Biochemist: The target is an actinomycete protein containing an Activator of Hsp90 ATPase homologue 1/2-like C-terminal domain: MNDNELVYRRVLRAPRERVWRCLTEPAELAQFWGPAGMDTPIEGIVVELHPGGRFETLMVGEHGSYRMVATFTEVVAPERLAWLEPATGMHTTSTLTDLGDDGTAVVIRQRNVPETMLVPEARAGFLTSLDRLEQHLAHLEEVDRT

The starting antibody Fv, with heavy (HC) and light (LC) chains each numbered sequentially, is: VH: EVQLQQSGAELVKPGASVKLSCTASGFDFDDDPIHWVKQRPEQGLEWIGRILPGFDIVKYDPKFQGKATITADTSSNTAYLQLSSLTSEDTAVYYCARHDGRLYWGQGTTLTVSS VL: DIVLTQSQKFMSTSVGDRVSVTCKASQNIMSLLAWYQQKPGQSPKALIYSASTRASGVPDRFTGSGSGTDFTLTISNVQSEDLAEYFCQQSYSAPLTFGGGTKLEIK

Predicted starting complex, target first:
């Protein structure tokens, strides 16, 4: 295992197609993207959904903003999405596996993670963004039932 | 390069159990599903089940419930298929496969169940 | 379970011809269909995935098309080495299922 890798695993209680749309559609990304306490305005989101396409977000919080600038490296709907942030060399892979009625298994692997993003605060922040995705999906599933 | 190396051919008696192995390299074993598939000449390809090694979650086709047990050892990058209470119907070639948009197949293991 | 039907079990063709192998799914599987070639004594080899994406190293004469329920593998300019069985496979939902296969004979 490489020293600069992080792996996150979640079982999300939503169909894989819905999880895919949440990860790839700007309107959905705007609802959950970023750590708790930050907003990701839709006008700052770019998704050109193909290998080589742009993937950019602007996360705005009380104490400043952070701009993610990336290029997609893999787009295999609805099961695999990967992107490279050229400024750091960090490469993120998201893999979605259908669990049927049990939802979707998600593995997120980050490689070449900068030291500044390995600190506990950065990792805790990333986990809160996964919590927000999970909460957003739960809301969408509840709306469909009503 | 992605490689799936399967264990060698087996000749076993009815009623016995067998454990087939599939050792992976060239990808992150914990990230992708590993599938097991049965092939008989006149029956085609039948999906047995799959394991998500990073979650230790297994799903079986209902017709293989109780017949098949799929496990994985992430420290050795190896998936296993155990088949119990063998009958002549279990005589087949068994493949493991990694799914990443499509299946990357192992070379297959021939199992012969004969008295 | 999602049933994949390949209506032709056998097809016969000549070198240089164009042949189409069809696969019909019992429900919408989006584009989550792959095509495999299998020669006797060998494991399956991927030709097409995501309905139309050619796998690495596969000749241009193999093309995939379709989405939803109706899918086609087209082999143009058939060569003698294309003698094989061709299977479709869906990965939309478990259990993964396979078509019954189409054996291509070259006269």
């Amino acid at each position: 295992m490489n020293d600069n890798e992080l792996v996150y695993r979640r079982v999300l209680r939503a169909p894989r197609e819905r999880v895919w749309r949440c990860l790839t559609e700007p309107a959905e990304l705007a609802q959950f993207w970023g750590p708790a306490g930050m907003d990701t305005p839709i006008e700052g989101i770019v998704v050109e959904l193909h290998p080589g396409g742009r993937f950019e977000t602007l996360m705005v919080g009380e104490h400043g903003s952070y701009r993610m600038v990336a290029t997609f490296t893999e787009v295999v709907a609805p099961e695999r999405l990967a992107w490279l942030e050229p400024a750091t060399g960090m490469h993120t892979t998201s893999t979605l596996t259908d669990l049927g009625d049990d939802g979707t298994a998600v593995v997120i692997r980050q490689r070449n993670v900068p030291e500044t993003m390995l600190v506990p605060e950065a990792r805790a922040g990333f986990l809160t963004s996964l919590d927000r995705l999970e909460q957003h999906l739960a809301h969408l599933e509840e709306v469909d039932r009503t | 390069e992605v490689q799936l190396q399967q264990s060698g051919a087996e000749l076993v008696k009815p009623g016995a159990s067998v454990k087939l192995s599939c050792t992976a390299s060239g990808f992150d074993f914990d990230d992708d599903p590993i599938h097991w598939v049965k092939q008989r000449p006149e029956q085609g390809l039948e999906w047995i089940g799959r394991i998500l090694p990073g979650f230790d979650i297994v799903k079986y086709d209902p017709k293989f419930q109780g017949k098949a047990t799929i496990t994985a050892d992430t420290s050795s990058n190896t998936a296993y298929l155990q088949l119990s209470s063998l009958t002549s119907e279990d005589t087949a070639v068994y493949y493991c496969a990694r799914h990443d948009g499509r299946l990357y197949w192992g070379q297959g293991t021939t199992l012969t169940v004969s008295s | 379970d999602i049933v994949l039907t390949q209506s032709q079990k056998f097809m016969s063709t000549s070198v240089g011809d164009r042949v189409s192998v069809t696969c019909k799914a019992s429900q919408n599987i989006m584009s989550l269909l792959a095509w495999y070639q299998q020669k006797p004594g060998q494991s399956p080899k991927a030709l097409i995935y995501s309905a139309s994406t050619r796998a690495s190293g596969v000749p241009d004469r193999f093309t995939g098309s379709g989405s939803g329920t109706d899918f086609t593998l087209t082999i143009s300019n058939v060569q003698s080495e294309d003698l094989a069985e061709y299977f479709c496979q869906q990965s939309y939902s478990a259990p993964l299922t396979f078509g019954g296969g189409t054996k291509l004979e070259i006269k």

How does it sit?

Structural biologist: Mostly against the target's strands. HC Asp28, Asp30, Asp31, Asp32 and Asp100 pair with target arginines, HC Phe55 lies across the sheet, and LC Leu32 rests on target Pro78. All structures and substitution effects here are computed predictions, not measurements.

Biochemist: Does HC F55N with LC L32Y strengthen or weaken the complex?

Structural biologist: It is predicted to weaken it greatly. HC Phe55 in CDR-H2 covers target Arg9, Arg10, Val11, Ala105 and Val107, which a small, polar asparagine would probably do poorly. But LC position 32 also grows, and with no reliable pose I can't apportion blame.

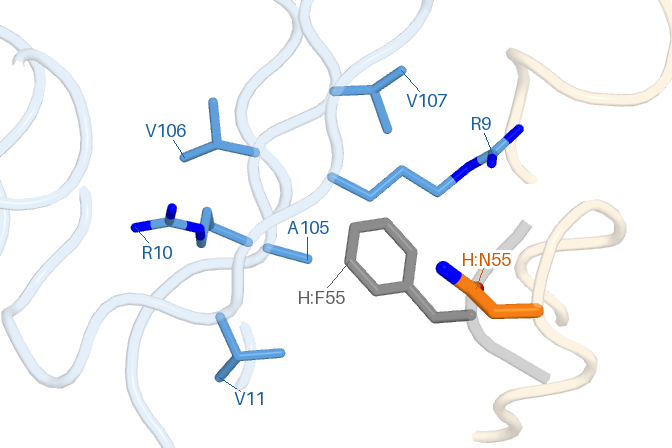
HC F55N overlaid on the earlier pose near target Arg9, Val11 and Val107, with the old side chain gray, the new one orange and target residues blue. The close-ups each come from a single predicted structure, whose polar contacts are dashed; only those that persist from model to model count as bonds in the text.

Biochemist: Does HC L52N with LC L32W help or hurt?

Structural biologist: It hurts badly in the prediction, leaving no dependable pose. The original leucines lie against target Thr97 and Pro78, respectively. Asparagine may sacrifice nonpolar contact, or tryptophan may crowd the proline's loop.

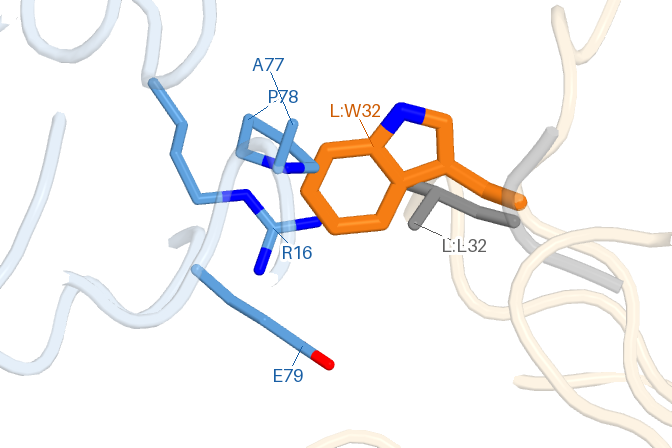
LC L32W overlaid on the earlier pose near target Ala77, Pro78 and Glu79.

Biochemist: If we make HC D31E/F55Y, do we lose affinity?

Structural biologist: Yes, predicted affinity falls sharply, and the placement becomes uncertain. HC Asp31 in CDR-H1 fits against target Val107 and forms a salt bridge with Arg109. Both substitutions look conservative, but an extra methylene or a hydroxyl on the HC Phe55 ring could upset a close fit.

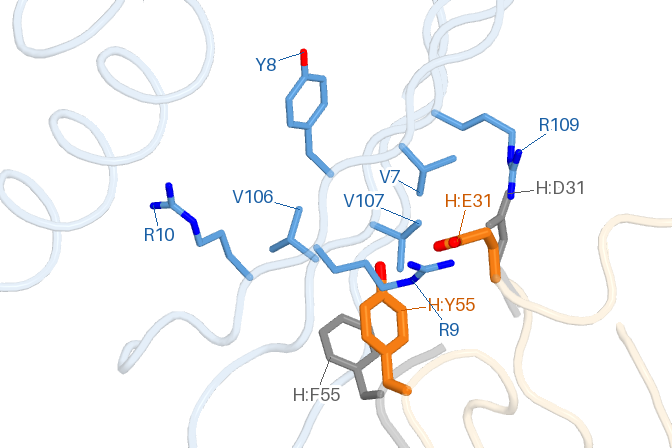
HC D31E/F55Y overlaid on the earlier pose near target Arg9, Val107 and Arg109.

Biochemist: Would HC I57L be worth keeping for binding?

Structural biologist: Not especially; predicted binding barely changes. The CDR-H2 isoleucine only grazes target Val11 and Leu99. Leucine settles against Leu99, but that brings no evident benefit, so isoleucine stays.

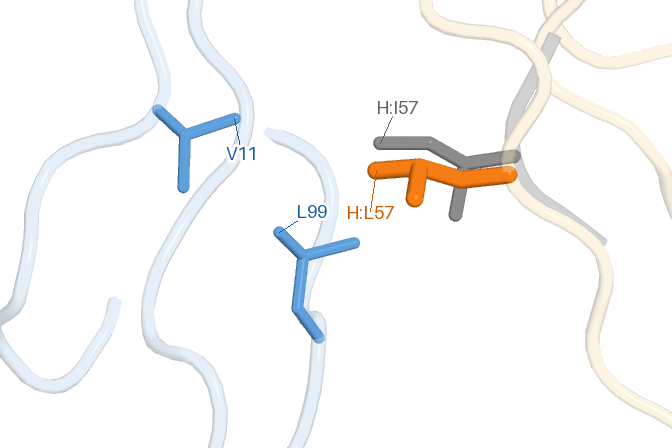
HC I57L beside target Val11 and Leu99.

Biochemist: Your verdict on HC L52T: tighter, looser or the same?

Structural biologist: Much looser, by prediction, with no trustworthy pose. This time the position changes alone. Threonine is shorter and more polar, so I infer that leucine's nonpolar reach to target Thr97 matters, which also fits the asparagine variant.

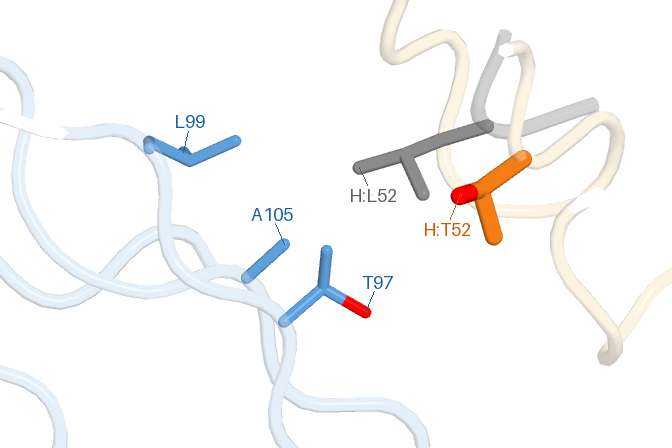
HC L52T overlaid on the earlier pose near target Thr97, Leu99 and Ala105.

Biochemist: Does HC D31N weaken the interaction?

Structural biologist: No, the modelled interaction is essentially unaffected. Asparagine gives up the salt bridge to target Arg109 but stays against Val107, hydrogen-bonds to Arg9 and reaches Arg109 through its backbone. HC Asp28 and Asp30 also lose bridges, to target Arg111 and Arg9, so these charge pairs seem negotiable. The starting design remains the best so far.

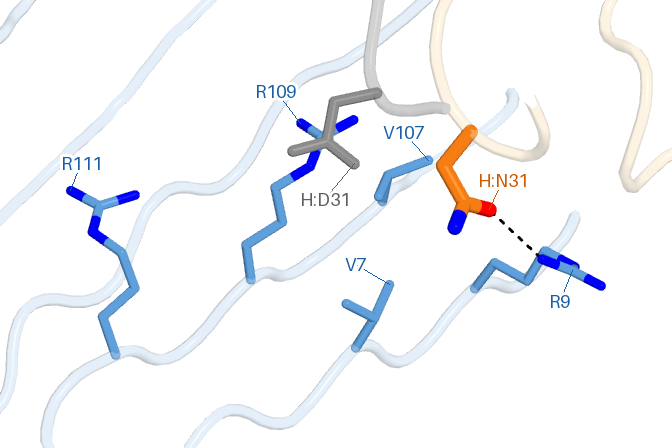
HC D31N among target Arg9, Val107 and Arg109.

Biochemist: Does HC D32Y/D100N strengthen or weaken the complex?

Structural biologist: It strengthens the predicted complex greatly and becomes the best design so far. Both aspartates formed salt bridges with target Arg80. Now HC Tyr32 hydrogen-bonds to Arg80 and lies against it and Thr95, while HC Asn100 in CDR-H3 lightly brushes Glu74, Val76, Glu79 and Arg80. The ring may add useful surface, and the amide may ease repulsion from those glutamates; their contributions aren't separated.

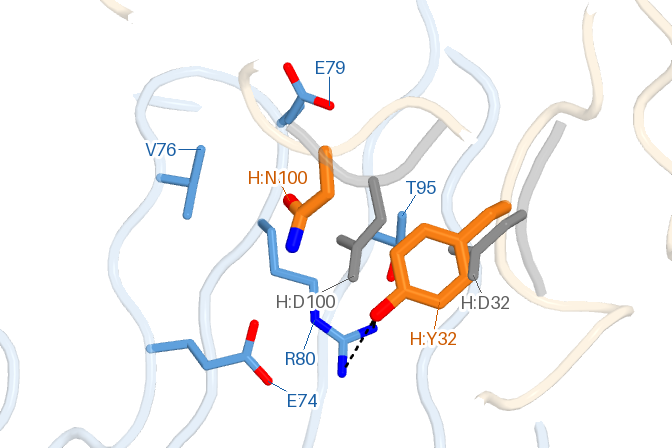
HC D32Y/D100N around target Glu74, Glu79, Arg80 and Thr95.

Biochemist: On that new background, does LC Y92K help or hurt?

Structural biologist: It is predicted to hurt. This CDR-L3 tyrosine now only skims target Arg16 and Asp98. Lysine makes a salt bridge and a backbone hydrogen bond with target Asp101, but the antibody shifts, loosening HC Asp31 from target Val107 and Arg109, and HC Tyr32 from Arg80. The new bonds apparently don't repay that packing.

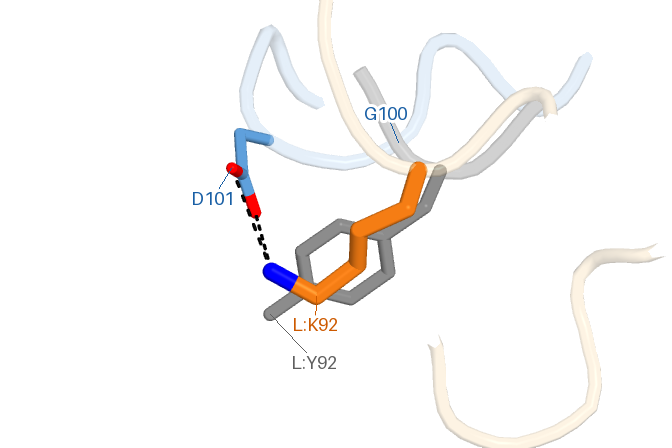
LC Y92K near target Gly100 and Asp101, with the old binder overlaid on the new pose.

Biochemist: If we make HC D28I with LC L96I, do we lose affinity?

Structural biologist: Yes, computed affinity drops steeply. HC Ile28 still touches target Arg109 but cannot make aspartate's salt bridges to Arg109 and Arg111. The pose moves, and HC Leu52 leaves target Thr97. I suspect the lost charge, although LC position 96, with no steady target contact before or after, could act indirectly.

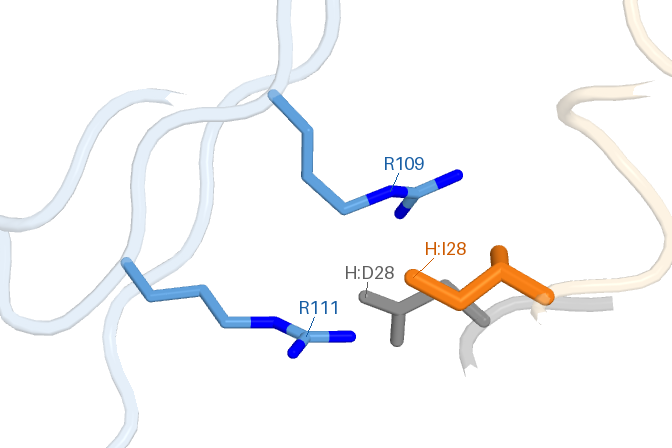
HC D28I beside target Arg109 and Arg111.

Biochemist: Would HC D31G/G54D be worth keeping?

Structural biologist: No, predicted binding declines. HC Asp54 retains the glycine's backbone hydrogen bond to target Arg9 and takes up contact with Val107 and a salt bridge to Arg109, both of which HC Gly31 surrenders. HC Asp28 also slips off Arg109. Supplying similar contacts from another loop may not be equivalent.

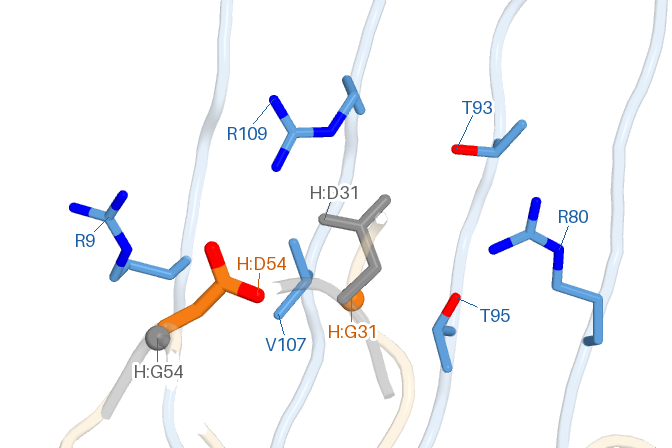
HC D31G/G54D near target Arg9, Val107 and Arg109.

Biochemist: And HC G101N: tighter, looser or the same?

Structural biologist: Far looser in the model. The CDR-H3 backbone keeps its hydrogen bond to target Glu79, and asparagine adds contact with Val76, while LC Met30 loses contact with target Glu17. That hardly explains so large a drop; perhaps the loop needs glycine's conformational freedom.

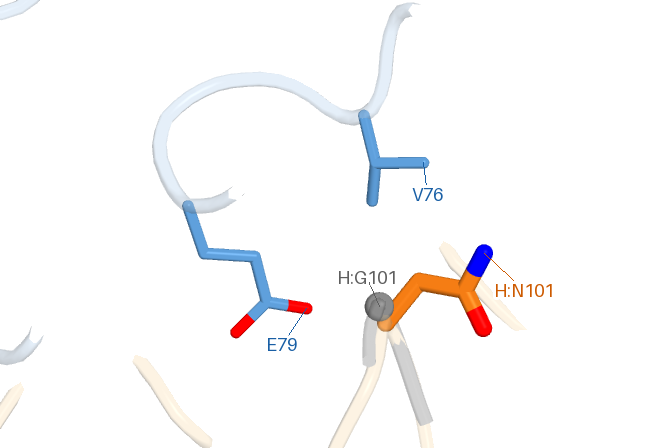
HC G101N beside target Val76 and Glu79.

Biochemist: Does HC P33A weaken the interaction?

Structural biologist: No, the predicted interaction tightens, making this the best design so far. Proline presses against target Thr97, whereas alanine scarcely reaches it, so added contact isn't the explanation. Removing the ring might let CDR-H1 relax next to HC Tyr32.

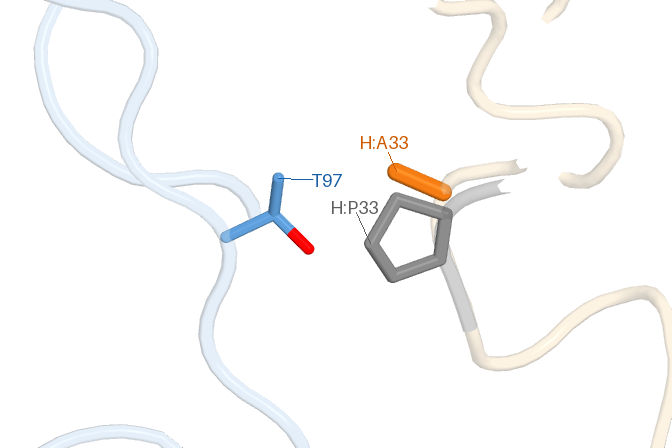
HC P33A beside target Thr97.

Biochemist: With that alanine in place, does HC N100D with LC Y92I strengthen or weaken the complex?

Structural biologist: It weakens the modelled complex. HC Asn100 rests on target Arg80 in this design, whereas the restored aspartate puts negative charge close to Glu74 and Glu79. Repulsion is plausible, but LC position 92 changes too, even though both its residues touch the target only faintly.

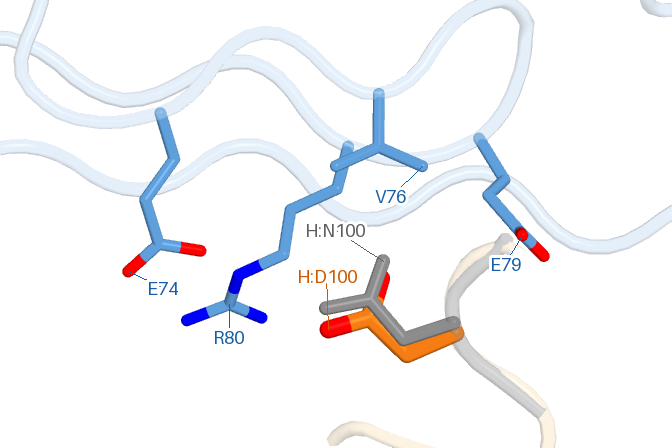
HC N100D among target Glu74, Glu79 and Arg80.

Biochemist: Does HC G54E with LC L32T help or hurt?

Structural biologist: Neither, as predicted, so it isn't carried forward. Where glycine offered target Arg9 a backbone hydrogen bond, HC Glu54 forms a salt bridge and also touches Val107. Meanwhile HC Asp30 loses Arg9 and HC Asp31 loses Val107, which looks like an even trade. LC Thr32 keeps leucine's contact with target Pro78.

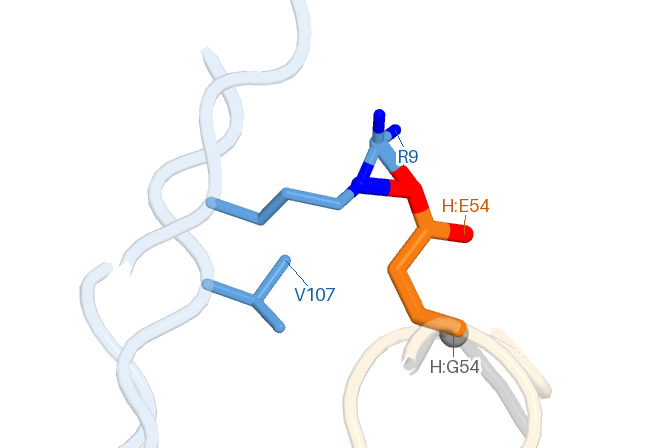
HC G54E beside target Arg9 and Val107.

Biochemist: If we make HC D28N/F55Y, do we lose affinity?

Structural biologist: Yes, expected affinity falls. HC Asn28 stays against target Arg109 but loses the salt bridges to it and Arg111. HC Tyr55 gains hydrogen bonds to the backbone of target Arg10 and Val106, yet the pose shifts, and both it and HC Asp31 come off Val107. Either substitution could be responsible.

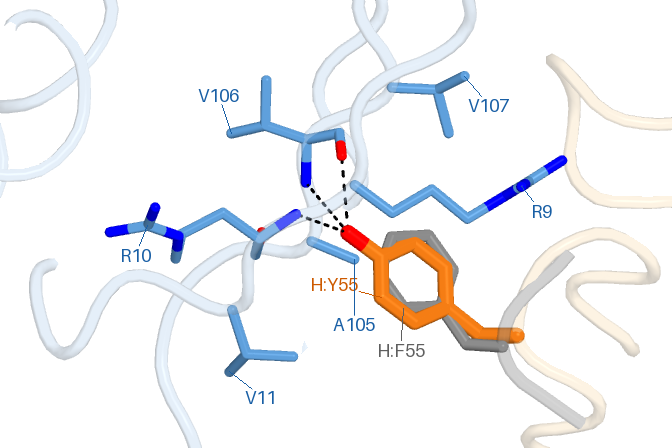
HC F55Y against target Arg9, Arg10, Val11, Ala105, Val106 and Val107.

Biochemist: Which design comes out best overall?

Structural biologist: The one carrying HC D32Y/P33A/D100N, with a confidently modelled interface and far better predicted binding than the start: VH: EVQLQQSGAELVKPGASVKLSCTASGFDFDDYAIHWVKQRPEQGLEWIGRILPGFDIVKYDPKFQGKATITADTSSNTAYLQLSSLTSEDTAVYYCARHNGRLYWGQGTTLTVSS VL: DIVLTQSQKFMSTSVGDRVSVTCKASQNIMSLLAWYQQKPGQSPKALIYSASTRASGVPDRFTGSGSGTDFTLTISNVQSEDLAEYFCQQSYSAPLTFGGGTKLEIK

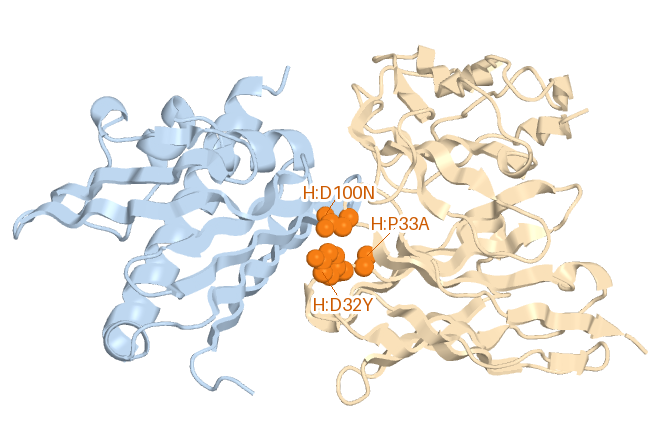
The final complex, with the target pale blue, the binder pale orange and side chains that differ from the start as orange spheres.

Biochemist: So what does this target want from a binder?

Structural biologist: The predictions favor nonpolar cover for its sheet, with HC Leu52 on target Thr97 and HC Phe55 over the patch around Val11 and Val107. The leucine has direct support, while the phenylalanine was only ever changed alongside other residues. They also favor keeping HC Asp28 by target Arg109 and Arg111, again judging from paired substitutions, and a short polar side chain, aspartate or asparagine, at HC position 31.

Around target Arg80 and its neighboring glutamates, they prefer aromatic HC Tyr32 with neutral HC Asn100 to a pair of acids. Small residues suit the nearby loop positions: alanine at HC 33 and glycine at HC 101. At LC 32, leucine or threonine can sit on target Pro78.

They argue against shorter polar residues at HC 52 and, less directly, against large aromatics at LC 32, a hydroxyl on the HC 55 ring and negative charge at HC 100. Avoid pursuing new salt bridges at the expense of existing packing, a trade that brings no predicted gain here.